How does a nanobody grip a surface where leucines and aromatic rings lie among charged side chains? It has to cover the greasy parts without stranding polar groups that water would otherwise satisfy. That is the problem posed by this site on an ATP-binding cassette domain-containing protein from Halapricum.

The target sequence is: MAEFGAEDLTKSYADVRALDGVSVSLATGEVHCLAGPNGSGKSTLFRILLGLTRPDSGTVTRPARSLVGAGFQEPAFYDSLTVAENVDTFGRLSGTPGEAWVDRVVDVFELEQMWTRRAGDLSGGFAKQLDLALALLKRPTYVLLDEPLADLDDVSTGSLLGFLDDYAESGNAVVLSSHRIEEIGPVVDRLTVMRDGTVRRRVRDTSENESIAEIYRDAVERD

The starting nanobody is: QVKLQQSGGGLVQPGGSLRLSCAASESIFDVLVEGWYRQAPGNQRELVATIINDGSTKYADSVKGRFTISRDNAKNTVYLQMNNLEPGDTAVYYCNLFALIGYGVLQHYWGQGTQVTVSS

The predicted pose of the binder on its target:
Amino acid sequence: MAEFGAEDLTKSYADVRALDGVSVSLATGEVHCLAGPNGSGKSTLFRILLGLTRPDSGTVTRPARSLVGAGFQEPAFYDSLTVAENVDTFGRLSGTPGEAWVDRVVDVFELEQMWTRRAGDLSGGFAKQLDLALALLKRPTYVLLDEPLADLDDVSTGSLLGFLDDYAESGNAVVLSSHRIEEIGPVVDRLTVMRDGTVRRRVRDTSENESIAEIYRDAVERD
Amino acid sequence: QVKLQQSGGGLVQPGGSLRLSCAASESIFDVLVEGWYRQAPGNQRELVATIINDGSTKYADSVKGRFTISRDNAKNTVYLQMNNLEPGDTAVYYCNLFALIGYGVLQHYWGQGTQVTVSS
Repeated sequence: MAEFGAEDLTKSYADVRALDGVSVSLATGEVHCLAGPNGSGKSTLFRILLGLTRPDSGTVTRPARSLVGAGFQEPAFYDSLTVAENVDTFGRLSGTPGEAWVDRVVDVFELEQMWTRRAGDLSGGFAKQLDLALALLKRPTYVLLDEPLADLDDVSTGSLLGFLDDYAESGNAVVLSSHRIEEIGPVVDRLTVMRDGTVRRRVRDTSENESIAEIYRDAVERD
Repeated sequence: QVKLQQSGGGLVQPGGSLRLSCAASESIFDVLVEGWYRQAPGNQRELVATIINDGSTKYADSVKGRFTISRDNAKNTVYLQMNNLEPGDTAVYYCNLFALIGYGVLQHYWGQGTQVTVSS
């Protein structure tokens, strides 16, 4: 049941209108891709949905904070602790989703290979994987991920997409941004294409109808 | 925007004590980890002490038994009590807050730094 969304959002920064009447609804049980070129307003929309900035007008409806996980912008973890210590610390602070869930997250994000490394020494895909894992440790009903495939190799990408698909099927909301449209197509249930601070296309049930890449291209190229 | 304001440093004789304070400009409801770091001239910044929101603490070996980290949630303030100070403790001390802000976003905040000088 959707408890997370926005209606008629506007937001400007000096001379730039970042959002110009954007509405969106985040539903459980599906993978929702927010797509669009740089400057389309995706990051501003994420910032508003995540409560990091206020819109100039419009409304936002949000669930309890405990139900939301985010992997947004720069990877964030406690740099002075090891990977293991970050997982232990955030697992304890996020309640107790169960040892089996923590083990599953650790496995999906391949954290064992970097288990004893200081988190601040991680780079590239390893830092991304820890950030994503921490976002999921509390087993959030809504997980919002900004470019989650960045810096991941093909094997790690496949593992992550399979996990996110299963996570959505379990009744959770997965919301992601990505420019790697063809790779995510098989798992995307809903597509929202943005350009110039507006929504240009909304597509539901993308698994049966058309190439998601073709839909995206048509939406961003039309004026 | 949250800002961290530090105070309590200064010049002290060996064996003396100081208490450092780090106050947040507004209440942050989901602070996960708070810490104190220090940096002496020519050295890398090093962790001194941390406290997590369940009250658990960790200390660098060089300060165990002499330093105590504590928190006053009503004042949005974290403290570092430094006892039996040694010349090797001379450094600029920085506080750090690591918090969940908004809905699920993790953010570090850093204080401006406080000089501690232990004269020989």

All structures here are predictions, and each effect comes from comparing modelled interfaces rather than from measurement. Numbering runs sequentially along each chain, not by an antibody scheme. Mutations are always in the binder, and each variant is compared with its parent, the best design so far.

Problem: N96 grazes target Y78, while Y103 lies against target L50, R62, R65 and V68. What does N96L/Y103W do?

Solution: It is predicted to bind worse. W103 adds contacts with target G51 and P63, but L96 finds no steady partner and binder Y37 loses its hydrogen bond to target Y78. The cost may lie there.

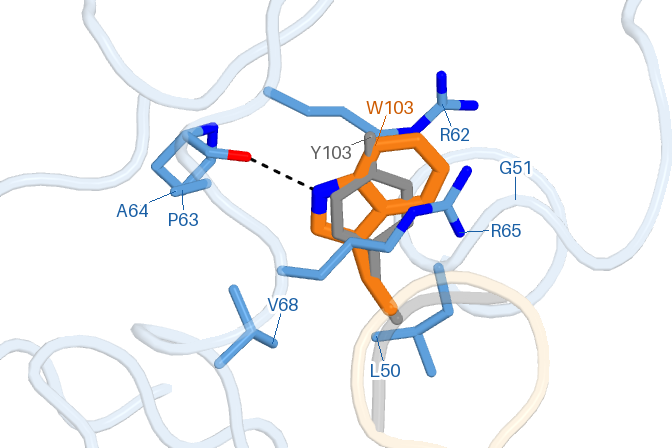
Y103W near target L50, R62 and R65, with the old side chain gray, the new one orange and the target blue. Each close-up shows one of several predicted models, with close polar atoms joined by dashes; the text counts only contacts that most of the models share.

Problem: V33 and N96 touch target Y78, and F98 meets target F77, Y78 and F90. How does V33I/N96D/F98D fare?

Solution: The calculation strongly disfavors it. I33 reaches target T89 and D96 hydrogen-bonds to target Y78, but D98 loses the other two rings. A carboxylate is probably costly in this aromatic patch.

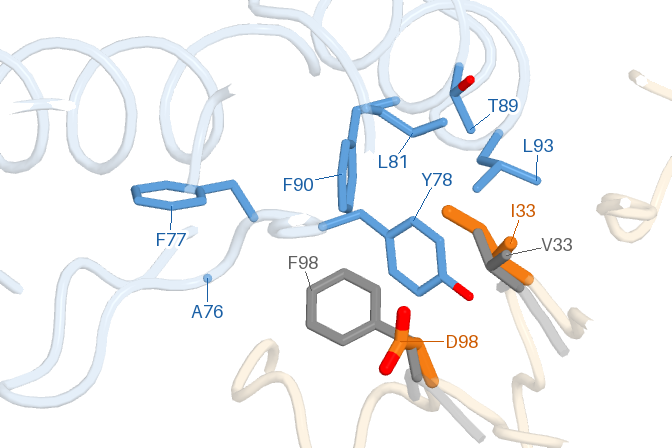
F98D and V33I near target F77, Y78 and F90.

Problem: E34 skims target Y78, S56 skims target R92, and Y103 sits against target L50. What about E34A/S56K/Y103W?

Solution: Predicted binding is stronger, and this becomes the parent. K56 forms a salt bridge with target D88, despite the nearby R92. W103 again covers target G51 and hydrogen-bonds to the P63 backbone, as its indole NH allows. Having appeared in a losing variant too, it cannot take sole credit.

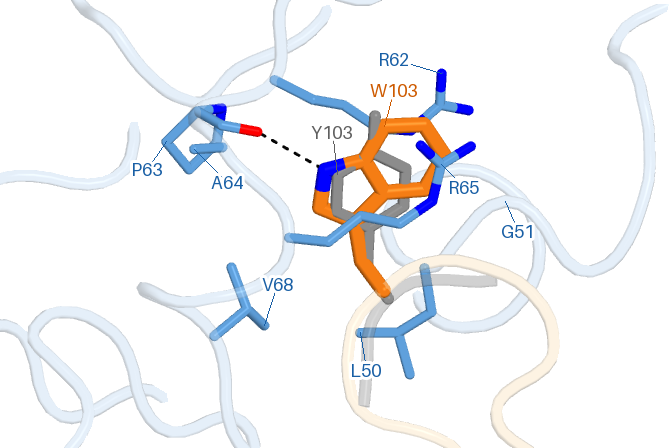
Y103W among target L50, G51, P63 and R65.

Problem: G104 lightly touches the target's V68–A70 strand, and H108 hydrogen-bonds to the target's F77 backbone. What follows from G104L/H108F?

Solution: The variant is far inferior by the score. Both new side chains find nonpolar contacts, but F108 cannot make histidine's hydrogen bond, and W103 loses its backbone bond to target L50. Leucine may distort the loop.

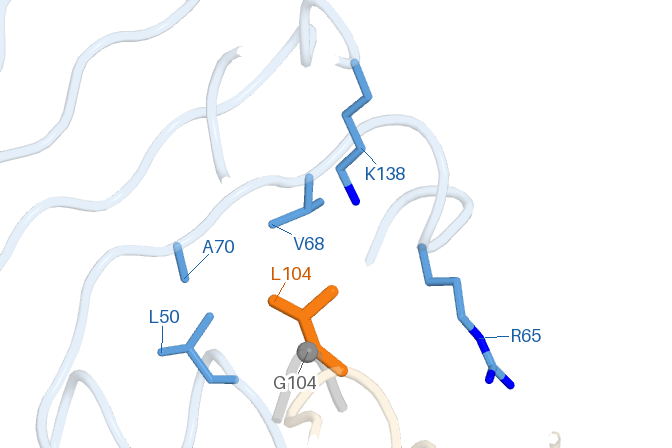
G104L near target L50, V68 and A70, with the old binder laid onto the new pose.

Problem: V33 rests on target Y78, and N53 brushes target L93. Does V33M/N53M matter?

Solution: Predicted binding is essentially unchanged, so the parent stays. The methionines lie against those same residues, while N96 loses a hydrogen bond to target Y78. Small gains and losses may cancel.

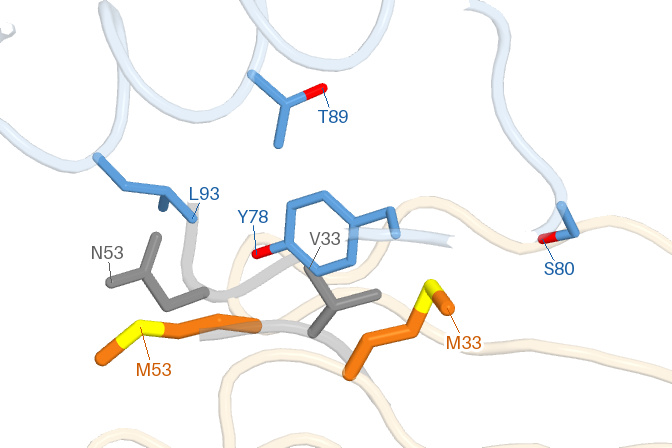
V33M and N53M near target Y78 and L93.

Problem: T50 contacts target Y78, and the G102 backbone hydrogen-bonds to target R65. What happens with T50R/G102D?

Solution: It is predicted to bind far worse, and the model finds no reliable placement. Arginine's bulk or the loss of a flexible glycine could be responsible, but there are no contacts to tell us.

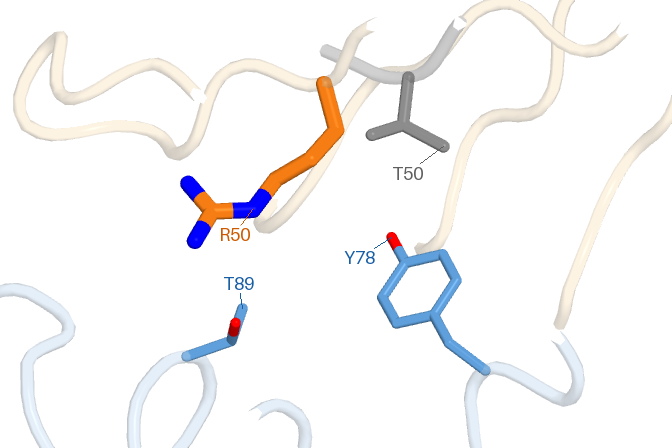
T50R with target Y78 and T89.

Problem: F29 leans on target R65, W103 bonds to the target's L50 and P63 backbone, and G104 skirts target V68. How does F29Y/W103F/G104L compare?

Solution: The calculation disfavors it. Y29 hardly reaches target R65, and F103 loses target G51 and both hydrogen bonds, although L104 now bonds to the target's L50 backbone. The smaller ring, with no NH, may fit less well.

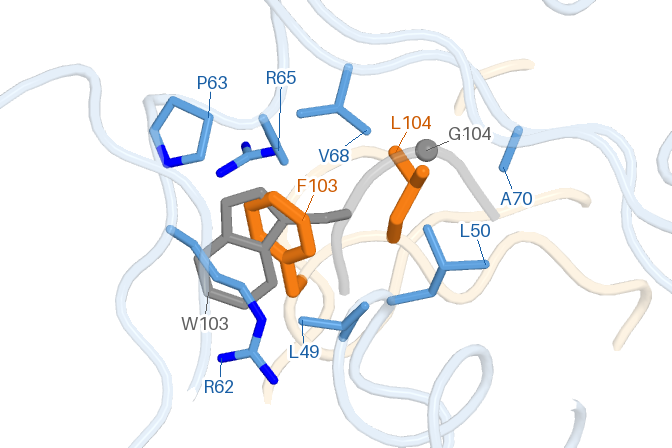
W103F and G104L near target L50, P63 and V68.

Problem: F98 touches target A76, F77, Y78 and F90, and L106 also meets that F90. What does F98L/L106A bring?

Solution: It is superior by the score and becomes the parent. L98 gives up only target F77, and A106 still reaches target F90. Binder V33 gains target L81, and N53 bonds to the target's T89 backbone. Less bulk may let the surfaces settle together.

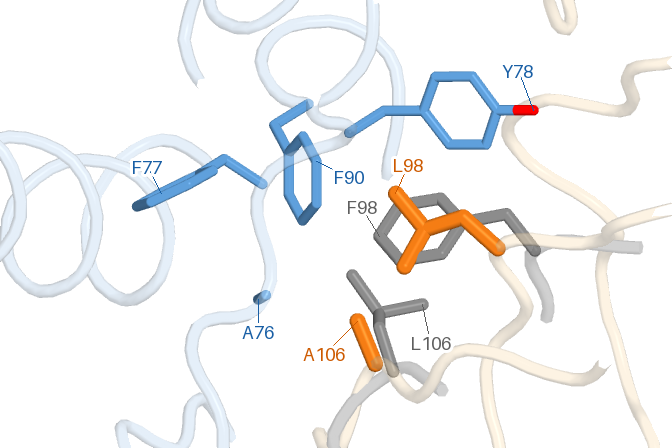
F98L and L106A beside target A76, Y78 and F90.

Problem: The backbones of G35 and G102 hydrogen-bond to target Y78 and R65, respectively. What is the effect of G35P/G102W?

Solution: Predicted binding is much weaker, with no dependable pose. Proline removes a backbone NH and tryptophan demands room, so either could be at fault.

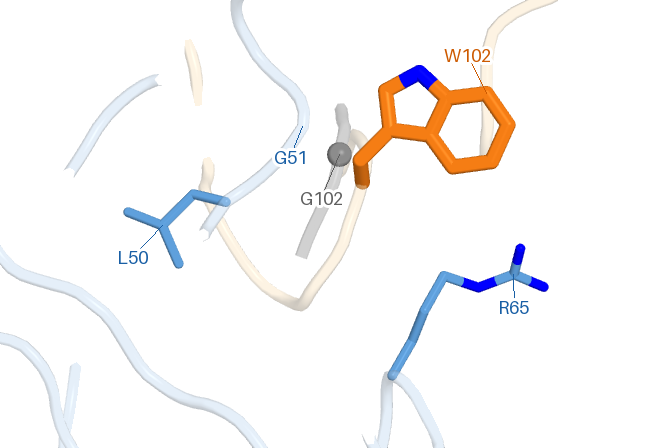
G102W near target L50, G51 and R65.

Problem: I52 grazes target L81, D88 and T89, while D54 forms a salt bridge with target R92 close to the target's D88. How does I52P/D54S do?

Solution: The calculation favors it, making it the parent. P52 makes only light contact and S54 stays against target R92, while binder L32 and N53 rest on target T89. Relief of repulsion between the aspartates may outweigh the lost salt bridge, though proline could also help shape the loop.

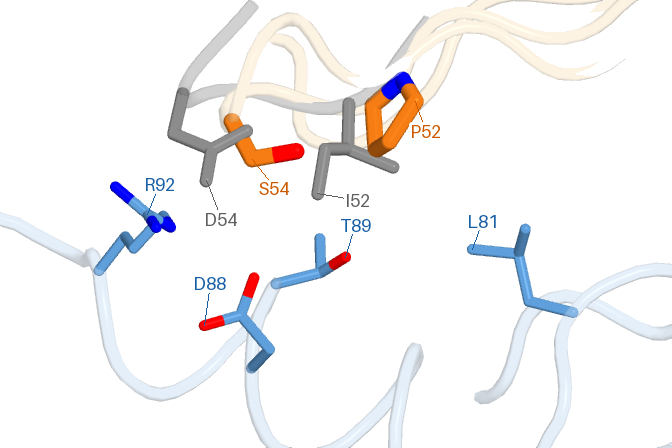
D54S and I52P near target D88, T89 and R92.

Problem: T50 now only skims target Y78, S80 and L81, and S54 touches target R92. Where does T50F/S54D land?

Solution: It is predicted to bind worse. F50 scarcely meets target T89, D54 makes no salt bridge, and binder L32 leaves target T89 and F90. The ring may nudge the binder out of position.

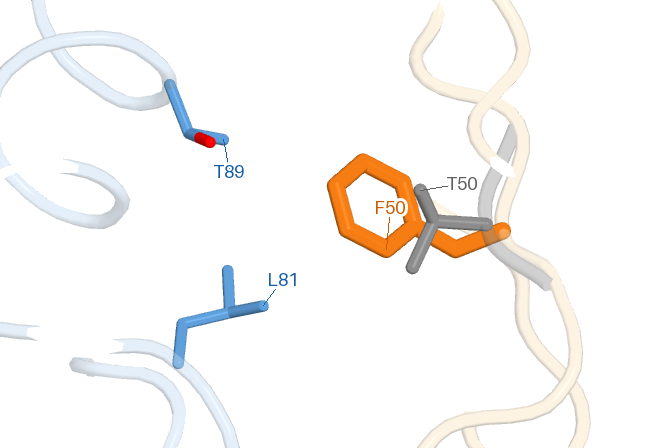
T50F near target L81 and T89, with the old binder laid onto the new pose.

Problem: V33 lies on target Y78 and L81, and G104 now shares a backbone hydrogen bond with target A70. What comes of V33Y/G104L?

Solution: The variant is strongly disfavored, and its placement is uncertain. Crowding is a plausible cause, though no contacts confirm it.

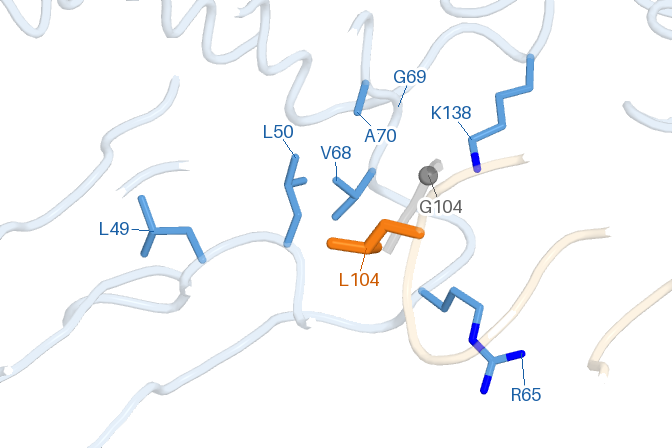
G104L near target V68, G69 and A70.

Problem: G35 brushes target Y78, and G104 pairs with the target's A70 backbone. What about G35E/G104Q?

Solution: Predicted binding is far weaker. E35 hydrogen-bonds to target Y78 and S80, and Q104 to target K138, but the backbone pairing disappears, as does the bond from binder Y37 to target Y78. The new bonds seem to displace more useful ones.

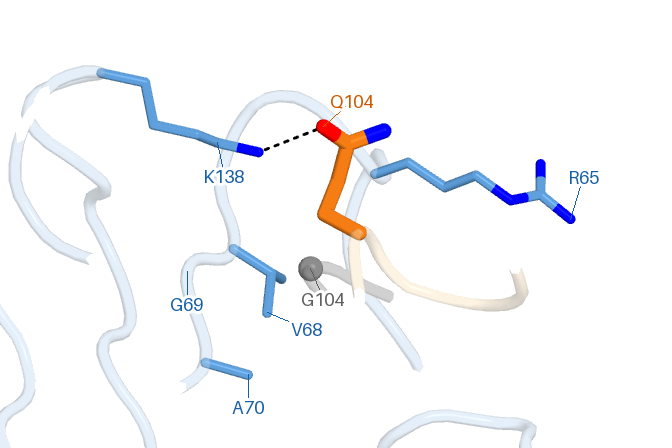
G104Q near target R65, A70 and K138.

Problem: T50 sits at the edge of target S80, and N53 hydrogen-bonds to the target's T89 backbone. How does T50K/N53L compare?

Solution: By the score, it is greatly inferior. K50 bonds to target S80, while L53 stays against target T89 but loses the hydrogen bond. Partly burying lysine's charge may be costly, though the contacts alone don't explain so large a drop.

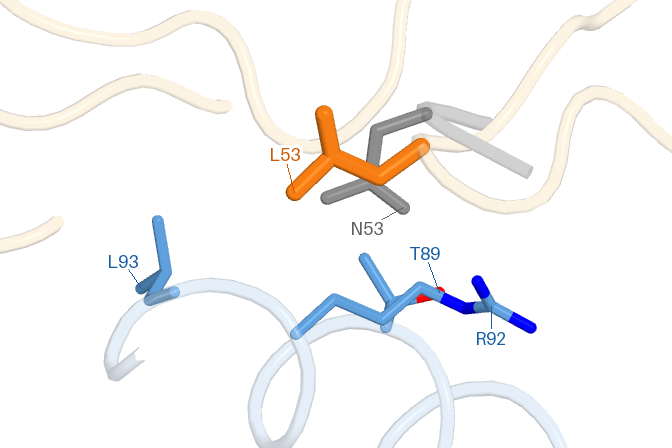
N53L beside target T89, R92 and L93.

Problem: L32 covers target T89, F90 and L93, L100 touches that L93, and V105 meets target L50 and L52. What does L32W/L100N/V105M change?

Solution: It is predicted to bind much worse, and the binder shifts. M105 adds target F72, but W32 keeps only target L93, which N100 abandons. The two leucines probably fit this nonpolar patch better.

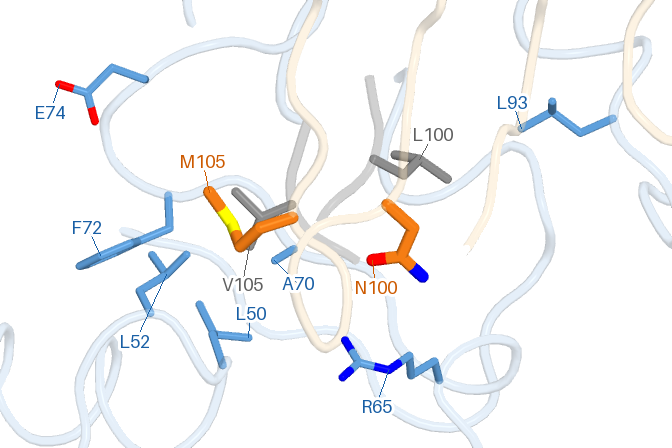
V105M and L100N near target L50, L52, F72 and L93.

Problem: N96 hydrogen-bonds to target Y78, and W103 spreads across target L50, R62, R65 and V68. What happens with N96Y/W103D?

Solution: The calculation heavily disfavors it and yields no trustworthy pose. Aspartate might suit the target's arginines, but it cannot replace a broad ring, and tyrosine may crowd position 96.

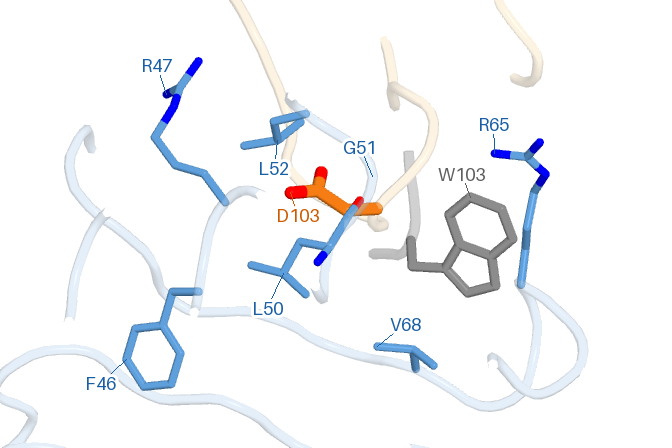
W103D near target L50, R65 and V68, with the variant laid onto the earlier design's pose.

Problem: S54 touches target R92, and L98 contacts target A76, Y78 and F90. How does S54D/L98V fare?

Solution: Predicted binding is far weaker. D54 regains its salt bridge, yet V98 loses target A76, and binder L32 slips off target T89 and F90. Valine may be too short, although that slip also accompanied the earlier S54D.

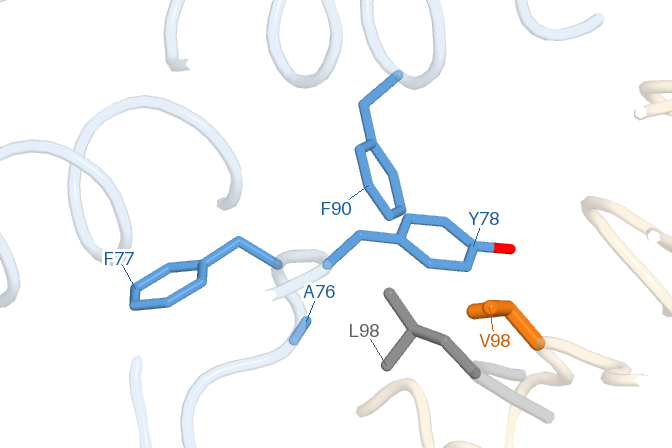
L98V beside target A76, Y78 and F90.

The best design carries E34A/S56K/Y103W, F98L/L106A and I52P/D54S. It is predicted to bind far better than the start, with a confidently modelled interface.

Its sequence is: QVKLQQSGGGLVQPGGSLRLSCAASESIFDVLVAGWYRQAPGNQRELVATIPNSGKTKYADSVKGRFTISRDNAKNTVYLQMNNLEPGDTAVYYCNLLALIGWGVAQHYWGQGTQVTVSS

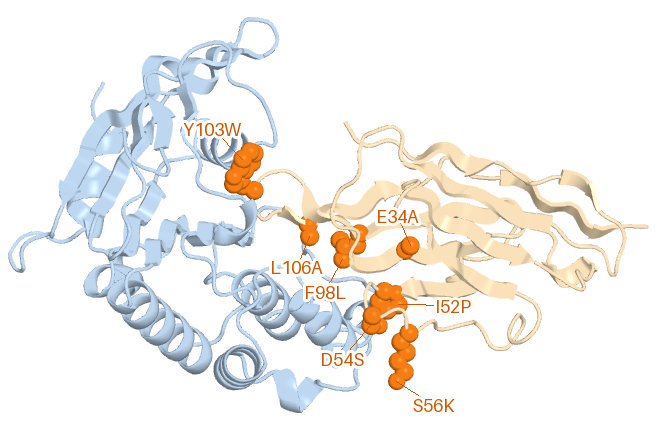
The final complex, with the target pale blue, the binder pale orange and the changed side chains as orange spheres.

What does this target want? The predictions favor moderate nonpolar side chains at binder positions 32, 33, 98 and 100 over the target's Y78, L81, F90 and L93, with a small alanine at 106. In CDR3, they favor tryptophan at 103 against target L50 and R65, flanked by glycines whose backbones bond to the target, with I101 and V105 covering target L52.

Polar anchors complete the modelled interface: binder Y37 and N96 bond to target Y78, N53 and H108 to the target backbone, and K58 to target E85. Neutral serine appears preferable to aspartate at 54. Because mutations came in groups, these preferences are inferences, but the predictions argue against replacing the glycines at 35, 102 and 104, enlarging T50, or putting charge at 98 or 103.